Target, a BPSL0067 family protein from Oxalobacteraceae: MEYRYHGDMNQLQGHDPVGTGECVALVQAYAKAPRTVYWRPGKHVIDTSYIAPGTAIATFSSPAASFQPTHGNHAALFMYAGPKDPISHQAKYIVVMDQWKGRRVRSRRIDYYSPEAAKAKRILDSDNAAAFYVIR

Starting design, a 72-residue minibinder: NEEEVEEAENADMMKRFKFVQDFEKRLGKFIEKNGAGDVAKIQKMEKDFEKEFMKIDKENEKKKAERRAALQ

Structure prediction before any mutation:
């Protein structure tokens, strides 16, 4: 089962933070995602040909773990993916609607980083398109 | 300044999102009217969308680079 906001995403841009102001509160409020203990990784976002706008996505610490609210982890509403790389067929970036403490609801581009580049540049999972999965 | 650049980038992202929504609506209407059985036609619609999406993406990347260079 996937969780999706069916309303107008354009009206979320610039909205005051909802709930606790943490990233998870946005997807729980709008996509009706359950408590994070029930979240499991679904489709890998940059490898998936189509993800409906408003779909709740998140990073996960390990394949079997629930979502962890530790630094580097994130949850957001998917908006769209950038062009696919012609060789890997993976999206070069994604655009999401998200929030976090001290930052209102706003669209954000998240670029793809290879594992090697992410390690070298100290890119957190929350800042790497490769780290996101559809929440199931 | 940096805030103005970030706002322009956000406006471009929201405009791109509208382009995606418009395609979804057009594809949805086609499927509602004709069904999902004409795989070749649906694939052509998706391919045409991807071509236009890539063209707009290249234009936006150029604008982004120009705006960021102007901050230097």
């Amino acid at each position: 089962m996937e969780y999706r906001y069916h309303g107008d995403m354009n009206q979320l841009q610039g909205h005051d933070p909802v709930g606790t102001g943490e990233c998870v509160a946005l997807v729980q409020a709008y996509a009706k995602a359950p408590r994070t203990v029930y979240w499991r990784p679904g489709k890998h976002v940059i490898d998936t040909s189509y993800i409906a706008p408003g779909t709740a996505i998140a990073t996960f610490s390990s394949p079997a773990a629930s979502f962890q609210p530790t630094h580097g982890n994130h949850a957001a509403l998917f908006m769209y993916a950038g062009p696919k790389d012609p060789i890997s067929h993976q999206a070069k970036y994604i655009v999401v609607m998200d929030q976090w403490k001290g930052r209102r609801v706003r669209s954000r581009r998240i670029d793809y980083y290879s594992p090697e580049a992410a390690k070298a540049k100290r890119i957190l999972d929350s800042d790497n398109a490769a780290a996101f999965y559809v929440i199931r | 300044n940096e805030e103005e650049v970030e706002e322009a980038e956000n406006a471009d992202m929201m405009k791109r999102f509208k382009f995606v929504q418009d395609f979804e609506k057009r594809l949805g209407k086609f499927i509602e009217k004709n069904g999902a059985g004409d795989v070749a036609k649906i694939q052509k619609m998706e391919k045409d969308f991807e071509k236009e999406f890539m063209k707009i993406d290249k234009e936006n990347e150029k604008k982004k680079a120009e705006r960021r260079a102007a901050l230097q």

The target site spans strand residues (including M79, Y80, Y93, V95, M97 and R106 to R109), helical M9 and N10, and loop residues such as Q13, Y50, P53 and P83. Binder helix 1 lies across the strands, while helix 2 meets the target's P83 loop and R109.

All structures and changes in binding described here are computed, not measured. Each mutant is built from the current lead, initially the starting design, and its substitutions are carried forward only where stated.

## Mutant 1: F17->W

Binder F17, in helix 1, rests against target M9, P53, M79 and Y80. No effect on affinity is expected from F17->W, and phenylalanine stays. Tryptophan keeps the same partners, and binder Q21 gains a hydrogen bond to target D8. This hydrophobic patch apparently accepts a larger ring without rewarding it.

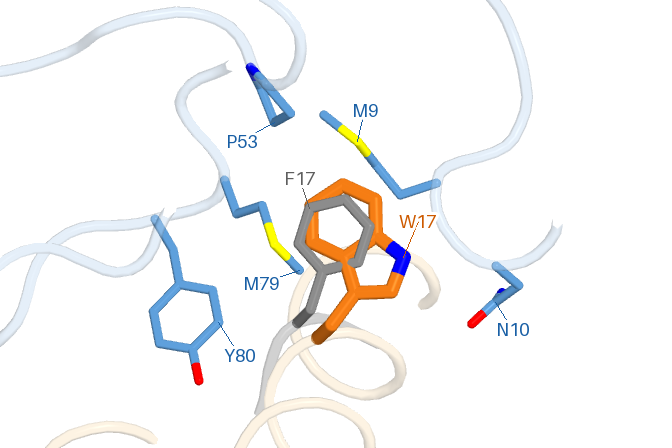
F17->W beside target M9, P53, M79 and Y80, with the old side chain gray, the new one orange and target residues blue. Each close-up shows one of several predicted models, with close polar atoms joined by dashes; the text goes by what most predictions agree on, which may be fewer bonds.

## Mutant 2: N10->S and F17->T

Binder N10 hydrogen-bonds to target Q13 and S107, while F17 covers the hydrophobic patch. Following N10->S and F17->T, the binder is predicted to bind far less tightly. No reliable bound arrangement emerges. Loss of the aromatic ring is a plausible cause, although the pair does not isolate it.

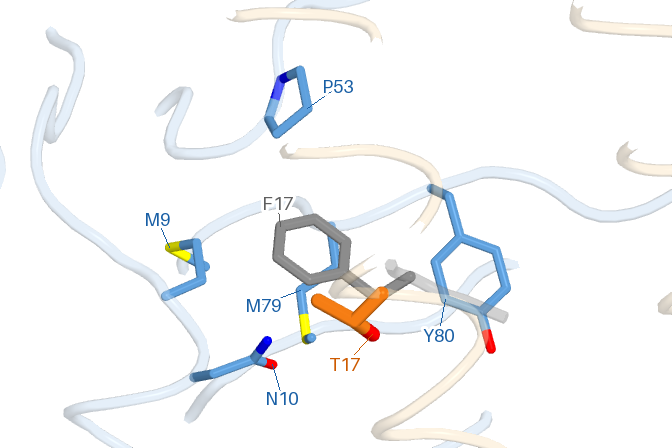
F17->T among target M9, P53, M79 and Y80.

## Mutant 3: E6->V and E61->Q

Binder E6, in helix 1, grazes target R106, and E61, in helix 2, forms a salt bridge with target R109. With E6->V and E61->Q, predicted binding is diminished. Valine packs against R106, but glutamine hardly reaches R109, and binder E24 loses its hydrogen bond to target Y50. The lost charge pair probably outweighs the added packing.

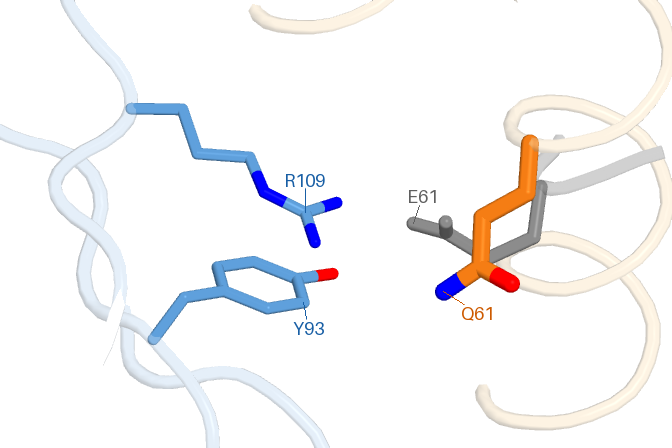
E61->Q near target Y93 and R109.

## Mutant 4: D57->S

Binder D57, in helix 2, lies against target P83 and hydrogen-bonds to target Y93. Swapping in serine yields a weaker predicted binder. The proline contact survives but the hydrogen bond does not, suggesting that serine is too short to replace the carboxylate as the tyrosine's partner.

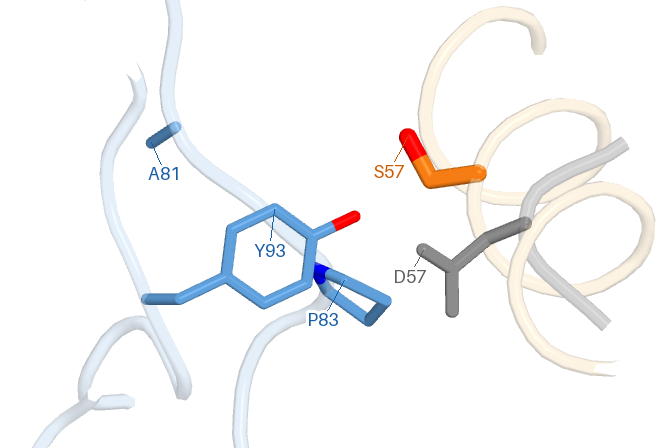
D57->S with target A81, P83 and Y93.

## Mutant 5: N10->Q and D57->W

Binder N10 bonds to target Q13 and S107, and binder D57 engages target P83 and Y93. The expected effect of N10->Q and D57->W on affinity is detrimental. Glutamine keeps both partners and also meets target R106. Tryptophan packs against target P83, K92 and Y93 without a hydrogen bond, and binder M14 leaves target M97. Extra surface contact seemingly fails to repay these losses.

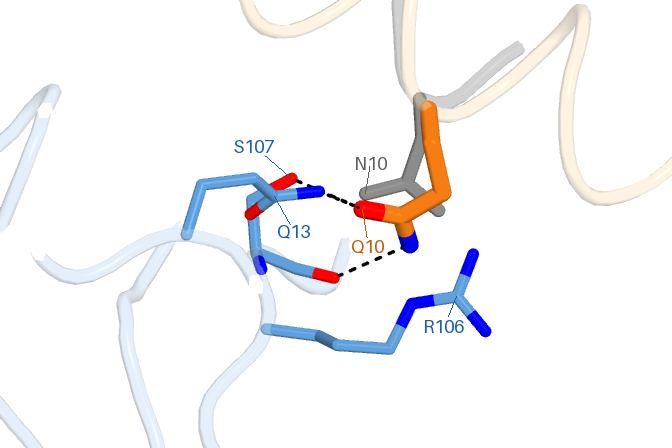
N10->Q beside target Q13, R106 and S107.

## Mutant 6: R16->Y and E61->Q

Binder R16, in helix 1, lies along target Y80 and hydrogen-bonds to target Y93; binder E61 pairs with target R109. After R16->Y and E61->Q, the binder is expected to hold the target less tightly. The new residues only brush Y80 and R109, respectively, and binder M13 loses its backbone hydrogen bond to Y80. Either substitution could be responsible.

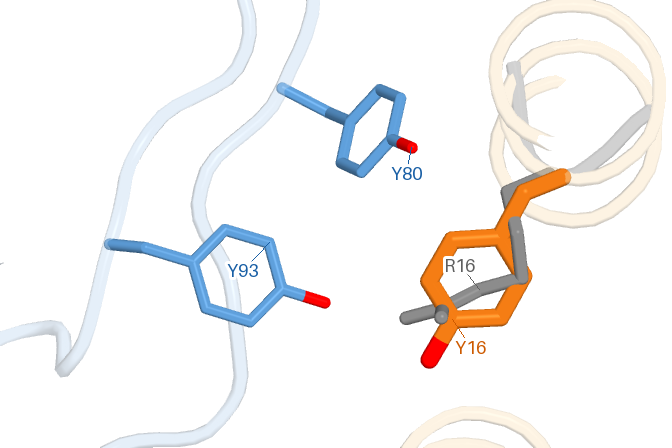
R16->Y next to target Y80 and Y93.

## Mutant 7: Q21->Y

Binder Q21, in helix 1, hydrogen-bonds to target N10. In the Q21->Y mutant, modelled binding is reduced. Tyrosine instead leans on target D8, while binder E24 trades packing against target Y50 for a salt bridge with target R4. A flexible amide may suit this polar spot better than a bulky ring.

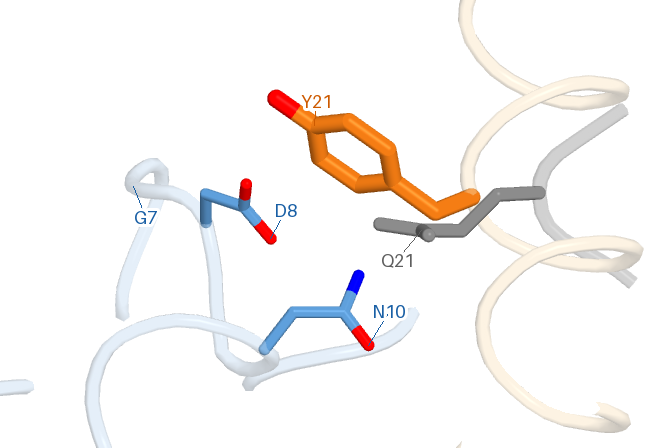
Q21->Y near target G7, D8 and N10.

## Mutant 8: E61->Y

Binder E61, the salt-bridge partner of target R109, now changes alone. With tyrosine swapped in, the design ends up a weaker binder in the prediction. Y61 finds no stable contact. Binder D57 takes over R109 but leaves target P83; binder E6 gains a backbone hydrogen bond to target R106, and binder E24 loses its bond to target Y50. An acid at position 61 may free D57 to serve its own site.

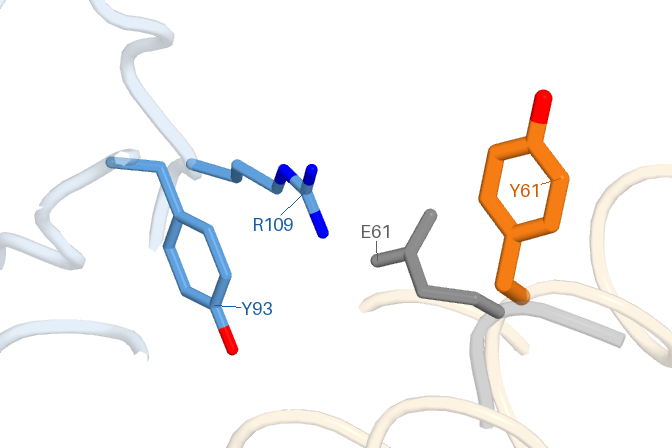
E61->Y with target Y93 and R109.

## Mutant 9: M14->Y

Binder M14, in helix 1, nestles among target N10, Q13, M79 and M97. The computed effect of M14->Y on affinity is strongly detrimental. The complex cannot be modelled with confidence, so the new contacts are unknown. A rigid ring probably cannot fit the space that flexible methionine occupies.

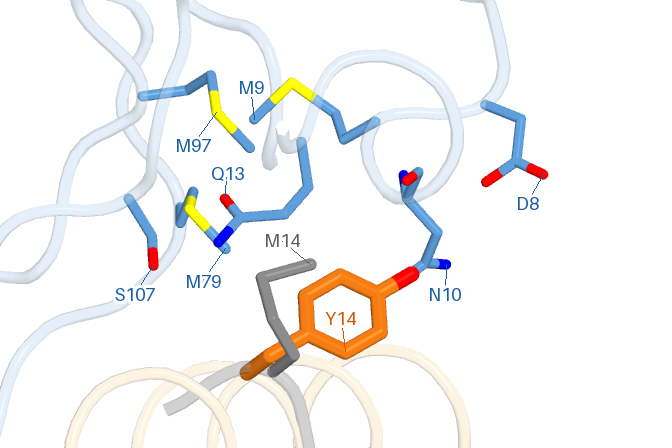
M14->Y laid onto the earlier design's pose, amid target N10, Q13, M79 and M97.

## Mutant 10: M13->W

Binder M13, in helix 1, packs against target V95, S107, R108 and R109, and its backbone hydrogen-bonds to target Y80. Following M13->W, much looser binding is predicted. The mutant has no dependable placement on the target; the indole is likely too large to sit between the helix and these strands.

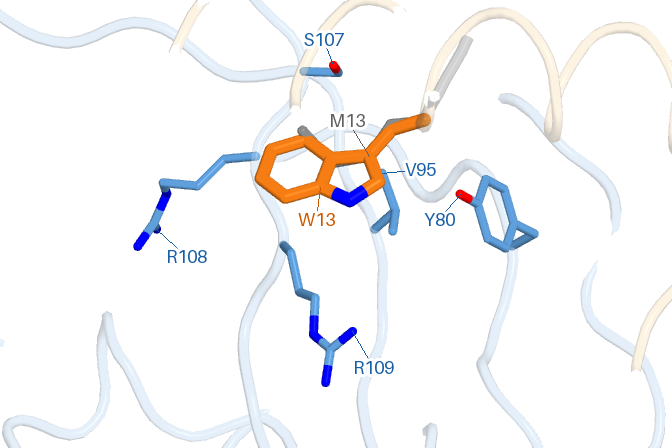
M13->W beside target Y80, V95 and S107 to R109.

## Mutant 11: F17->V

Binder F17 contacts target M9, P53, M79 and Y80. For F17->V, predicted binding is sharply diminished, and no convincing complex results. Because tryptophan is tolerated here while valine and the threonine-containing mutant are not, the patch seems to need the reach of a large ring. Hydrophobicity alone appears insufficient.

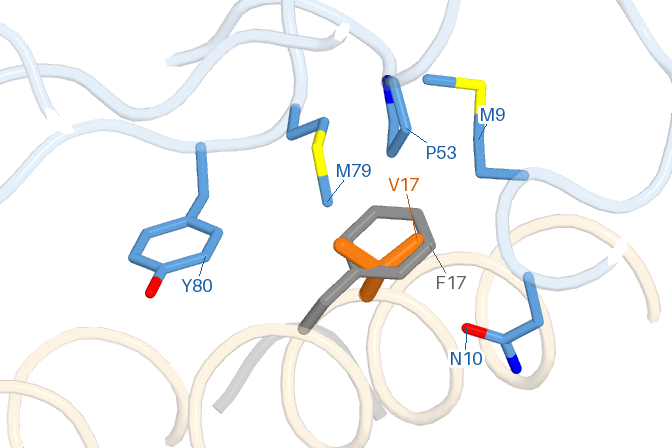
F17->V among target M9, P53, M79 and Y80.

## Mutant 12: M13->L and K64->I

Binder M13 sits on target V95 and S107 to R109, while binder K64, in helix 2, places a positive charge near R109. Swapping in M13->L and K64->I gives a stronger predicted binder, which becomes the current lead. Leucine preserves the methionine's contacts, and isoleucine only skims R109. Relief of repulsion, a less flexible side chain at position 13, or both may account for the gain.

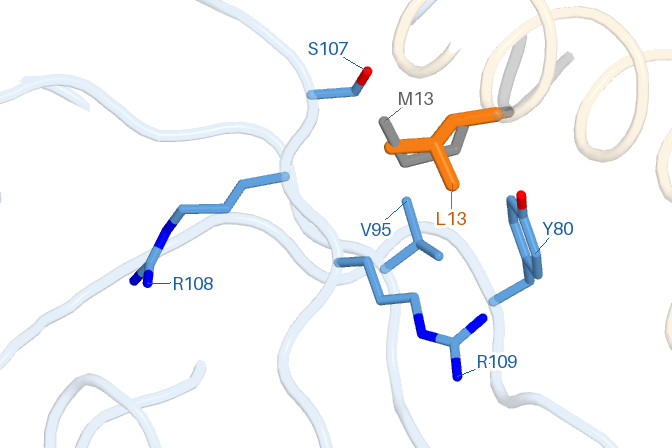
M13->L with target Y80, V95 and S107 to R109.

## Mutant 13: E61->D

Binder E61 still pairs with target R109. The predicted effect of E61->D on affinity is beneficial, and the substitution joins the current lead. Aspartate retains the salt bridge, and binder E50 gains a hydrogen bond to the backbone of target K84. Binder N10 loses bonds to target Q13 and the S107 backbone, and binder F17 loses contact with target N10. The shorter acid may seat helix 2 more favorably.

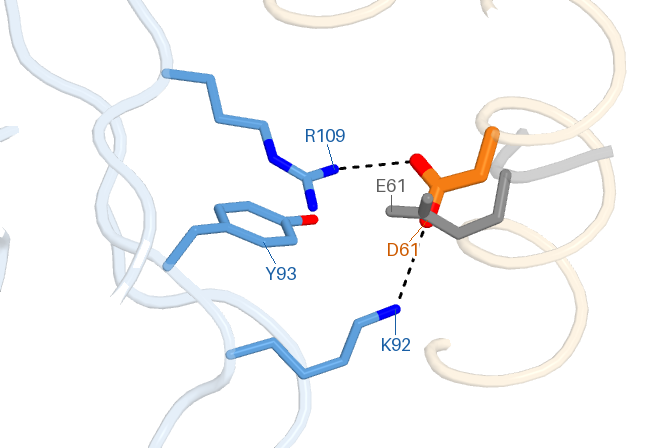
E61->D near target K92, Y93 and R109.

## Mutant 14: N10->S

In the current lead, binder N10 hydrogen-bonds to target S107. Following N10->S, the binder is expected to bind less tightly. Serine nevertheless bonds to target Q13 and S107, adds backbone-mediated bonds with S107 and packs against target R106. These richer contacts do not explain the decline.

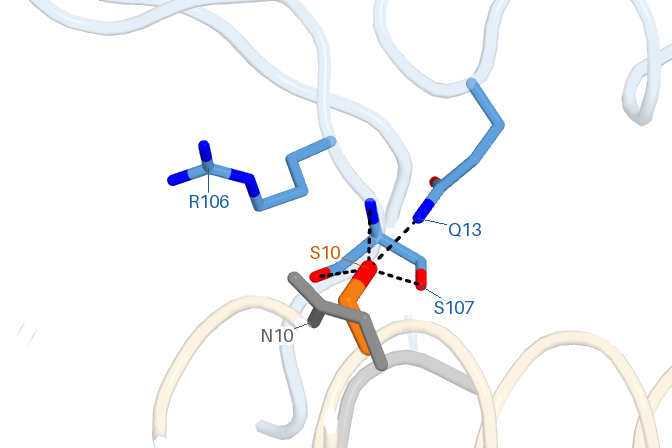
N10->S beside target Q13, R106 and S107.

## Mutant 15: D61->Q

Binder D61 holds the salt bridge to target R109. In the D61->Q mutant, computed binding is greatly diminished. Glutamine makes only marginal contact with the arginine, and binder E50 loses its bond to target K84. Helix 1 regains contacts with target N10 and Q13, evidently without compensating. The negative charge appears to be what matters most at position 61.

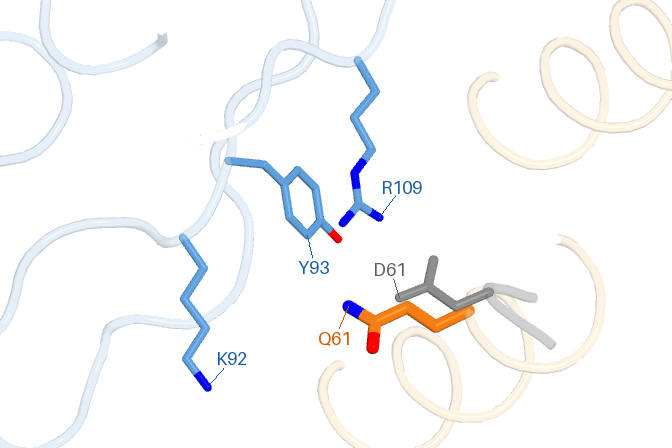
D61->Q near target K92, Y93 and R109.

## Mutant 16: E50->N

Binder E50, in helix 2, hydrogen-bonds to the backbone of target K84. With asparagine swapped in, the design is predicted to be a stronger binder and becomes the current lead. N50 keeps that bond and also packs against target P83 and K84, while binder M54 reaches target P86. The shorter, neutral side chain probably lets the loop settle closer.

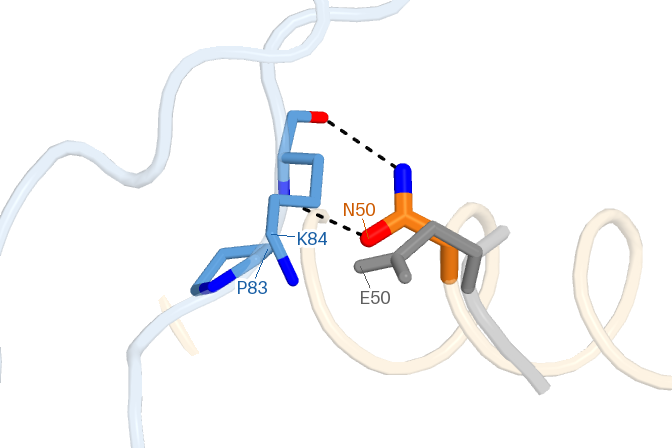
E50->N against target P83 and K84.

## Mutant 17: V20->I and F53->Y

Binder V20, in helix 1, touches target Y80; binder F53, in helix 2, covers target Y80, G82 and P83. The modelled effect of V20->I and F53->Y on affinity is detrimental. Isoleucine stays on Y80, whereas tyrosine gives up that contact and bonds to the backbone of target A81. Binder N50 loses its P83 packing and K84 bond, and binder E6 its salt bridge to target R106. The hydroxyl may disturb the fit at the loop, though neither substitution is tested alone.

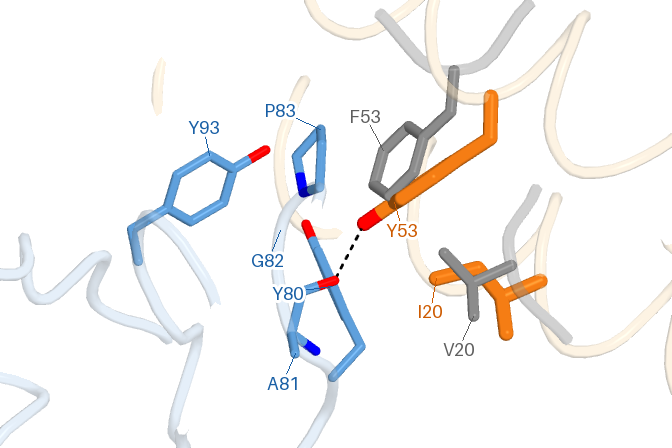
F53->Y and V20->I with target Y80 to P83 and Y93.

## Mutant 18: L13->Y

Binder L13 rests on target V95, S107, R108 and R109. After L13->Y, the binder is predicted to bind less tightly. Tyrosine loses R108, and neighboring binder M14 shifts from target Q13 and M97 toward M9. As with tryptophan, aromatic bulk here probably disturbs the seating of helix 1.

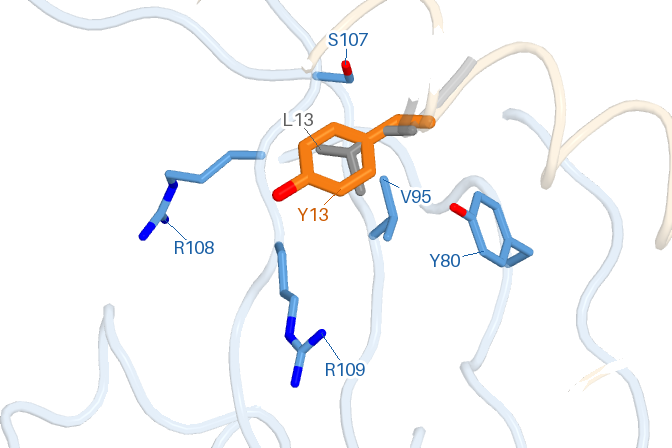
L13->Y beside target Y80, V95 and S107 to R109.

## Mutant 19: N10->S and N60->Y

Binder N10 touches target R106 and bonds to target S107; binder N60, in helix 2, has no persistent target contact. With N10->S and N60->Y, predicted binding is roughly preserved, and the current lead stands. Serine again adds bonds to target Q13 and S107, while tyrosine finds no steady partner. The contacts leave unexplained why this pair is neutral when N10->S alone is unfavorable in an earlier lead.

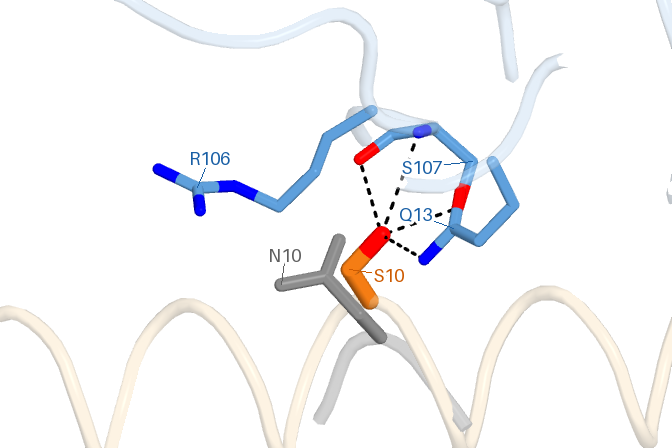
N10->S with target Q13, R106 and S107.

## Final design

The best design carries M13->L, E50->N, E61->D and K64->I. It is predicted to bind far better than the starting design, with a confidently modelled interface.

Final sequence: NEEEVEEAENADLMKRFKFVQDFEKRLGKFIEKNGAGDVAKIQKMEKDFNKEFMKIDKENDKKIAERRAALQ

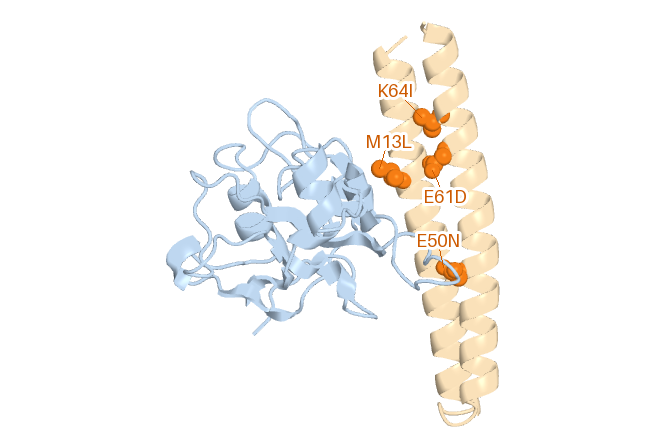
The final complex, with the target pale blue, the binder pale orange and side chains that differ from the start as orange spheres.

## What the target wants from a binder

On binder helix 1, the predictions favor a hydrophobic core of closely matched sizes: leucine or methionine at 13 against target V95, methionine at 14 against target M79 and M97, and a large aromatic at 17 over target M9, P53 and Y80. Binder R16 and Q21 supply flanking hydrogen bonds, and no replacement tried for binder N10 yields an improved design.

On helix 2, they favor an acid at 61, preferably aspartate, facing target R109; aspartate at 57 for target Y93; and asparagine at 50 against the target's P83 and K84 loop. Phenylalanine at 53 and an uncharged residue at 64 also appear suitable, although that evidence comes from paired substitutions.

The predictions disfavor aromatic rings at binder positions 13 and 14, small branched residues at 17, and neutral replacements for the acids at 57 and 61. Added contacts alone are a poor guide, since several mutants gain them while losing predicted affinity.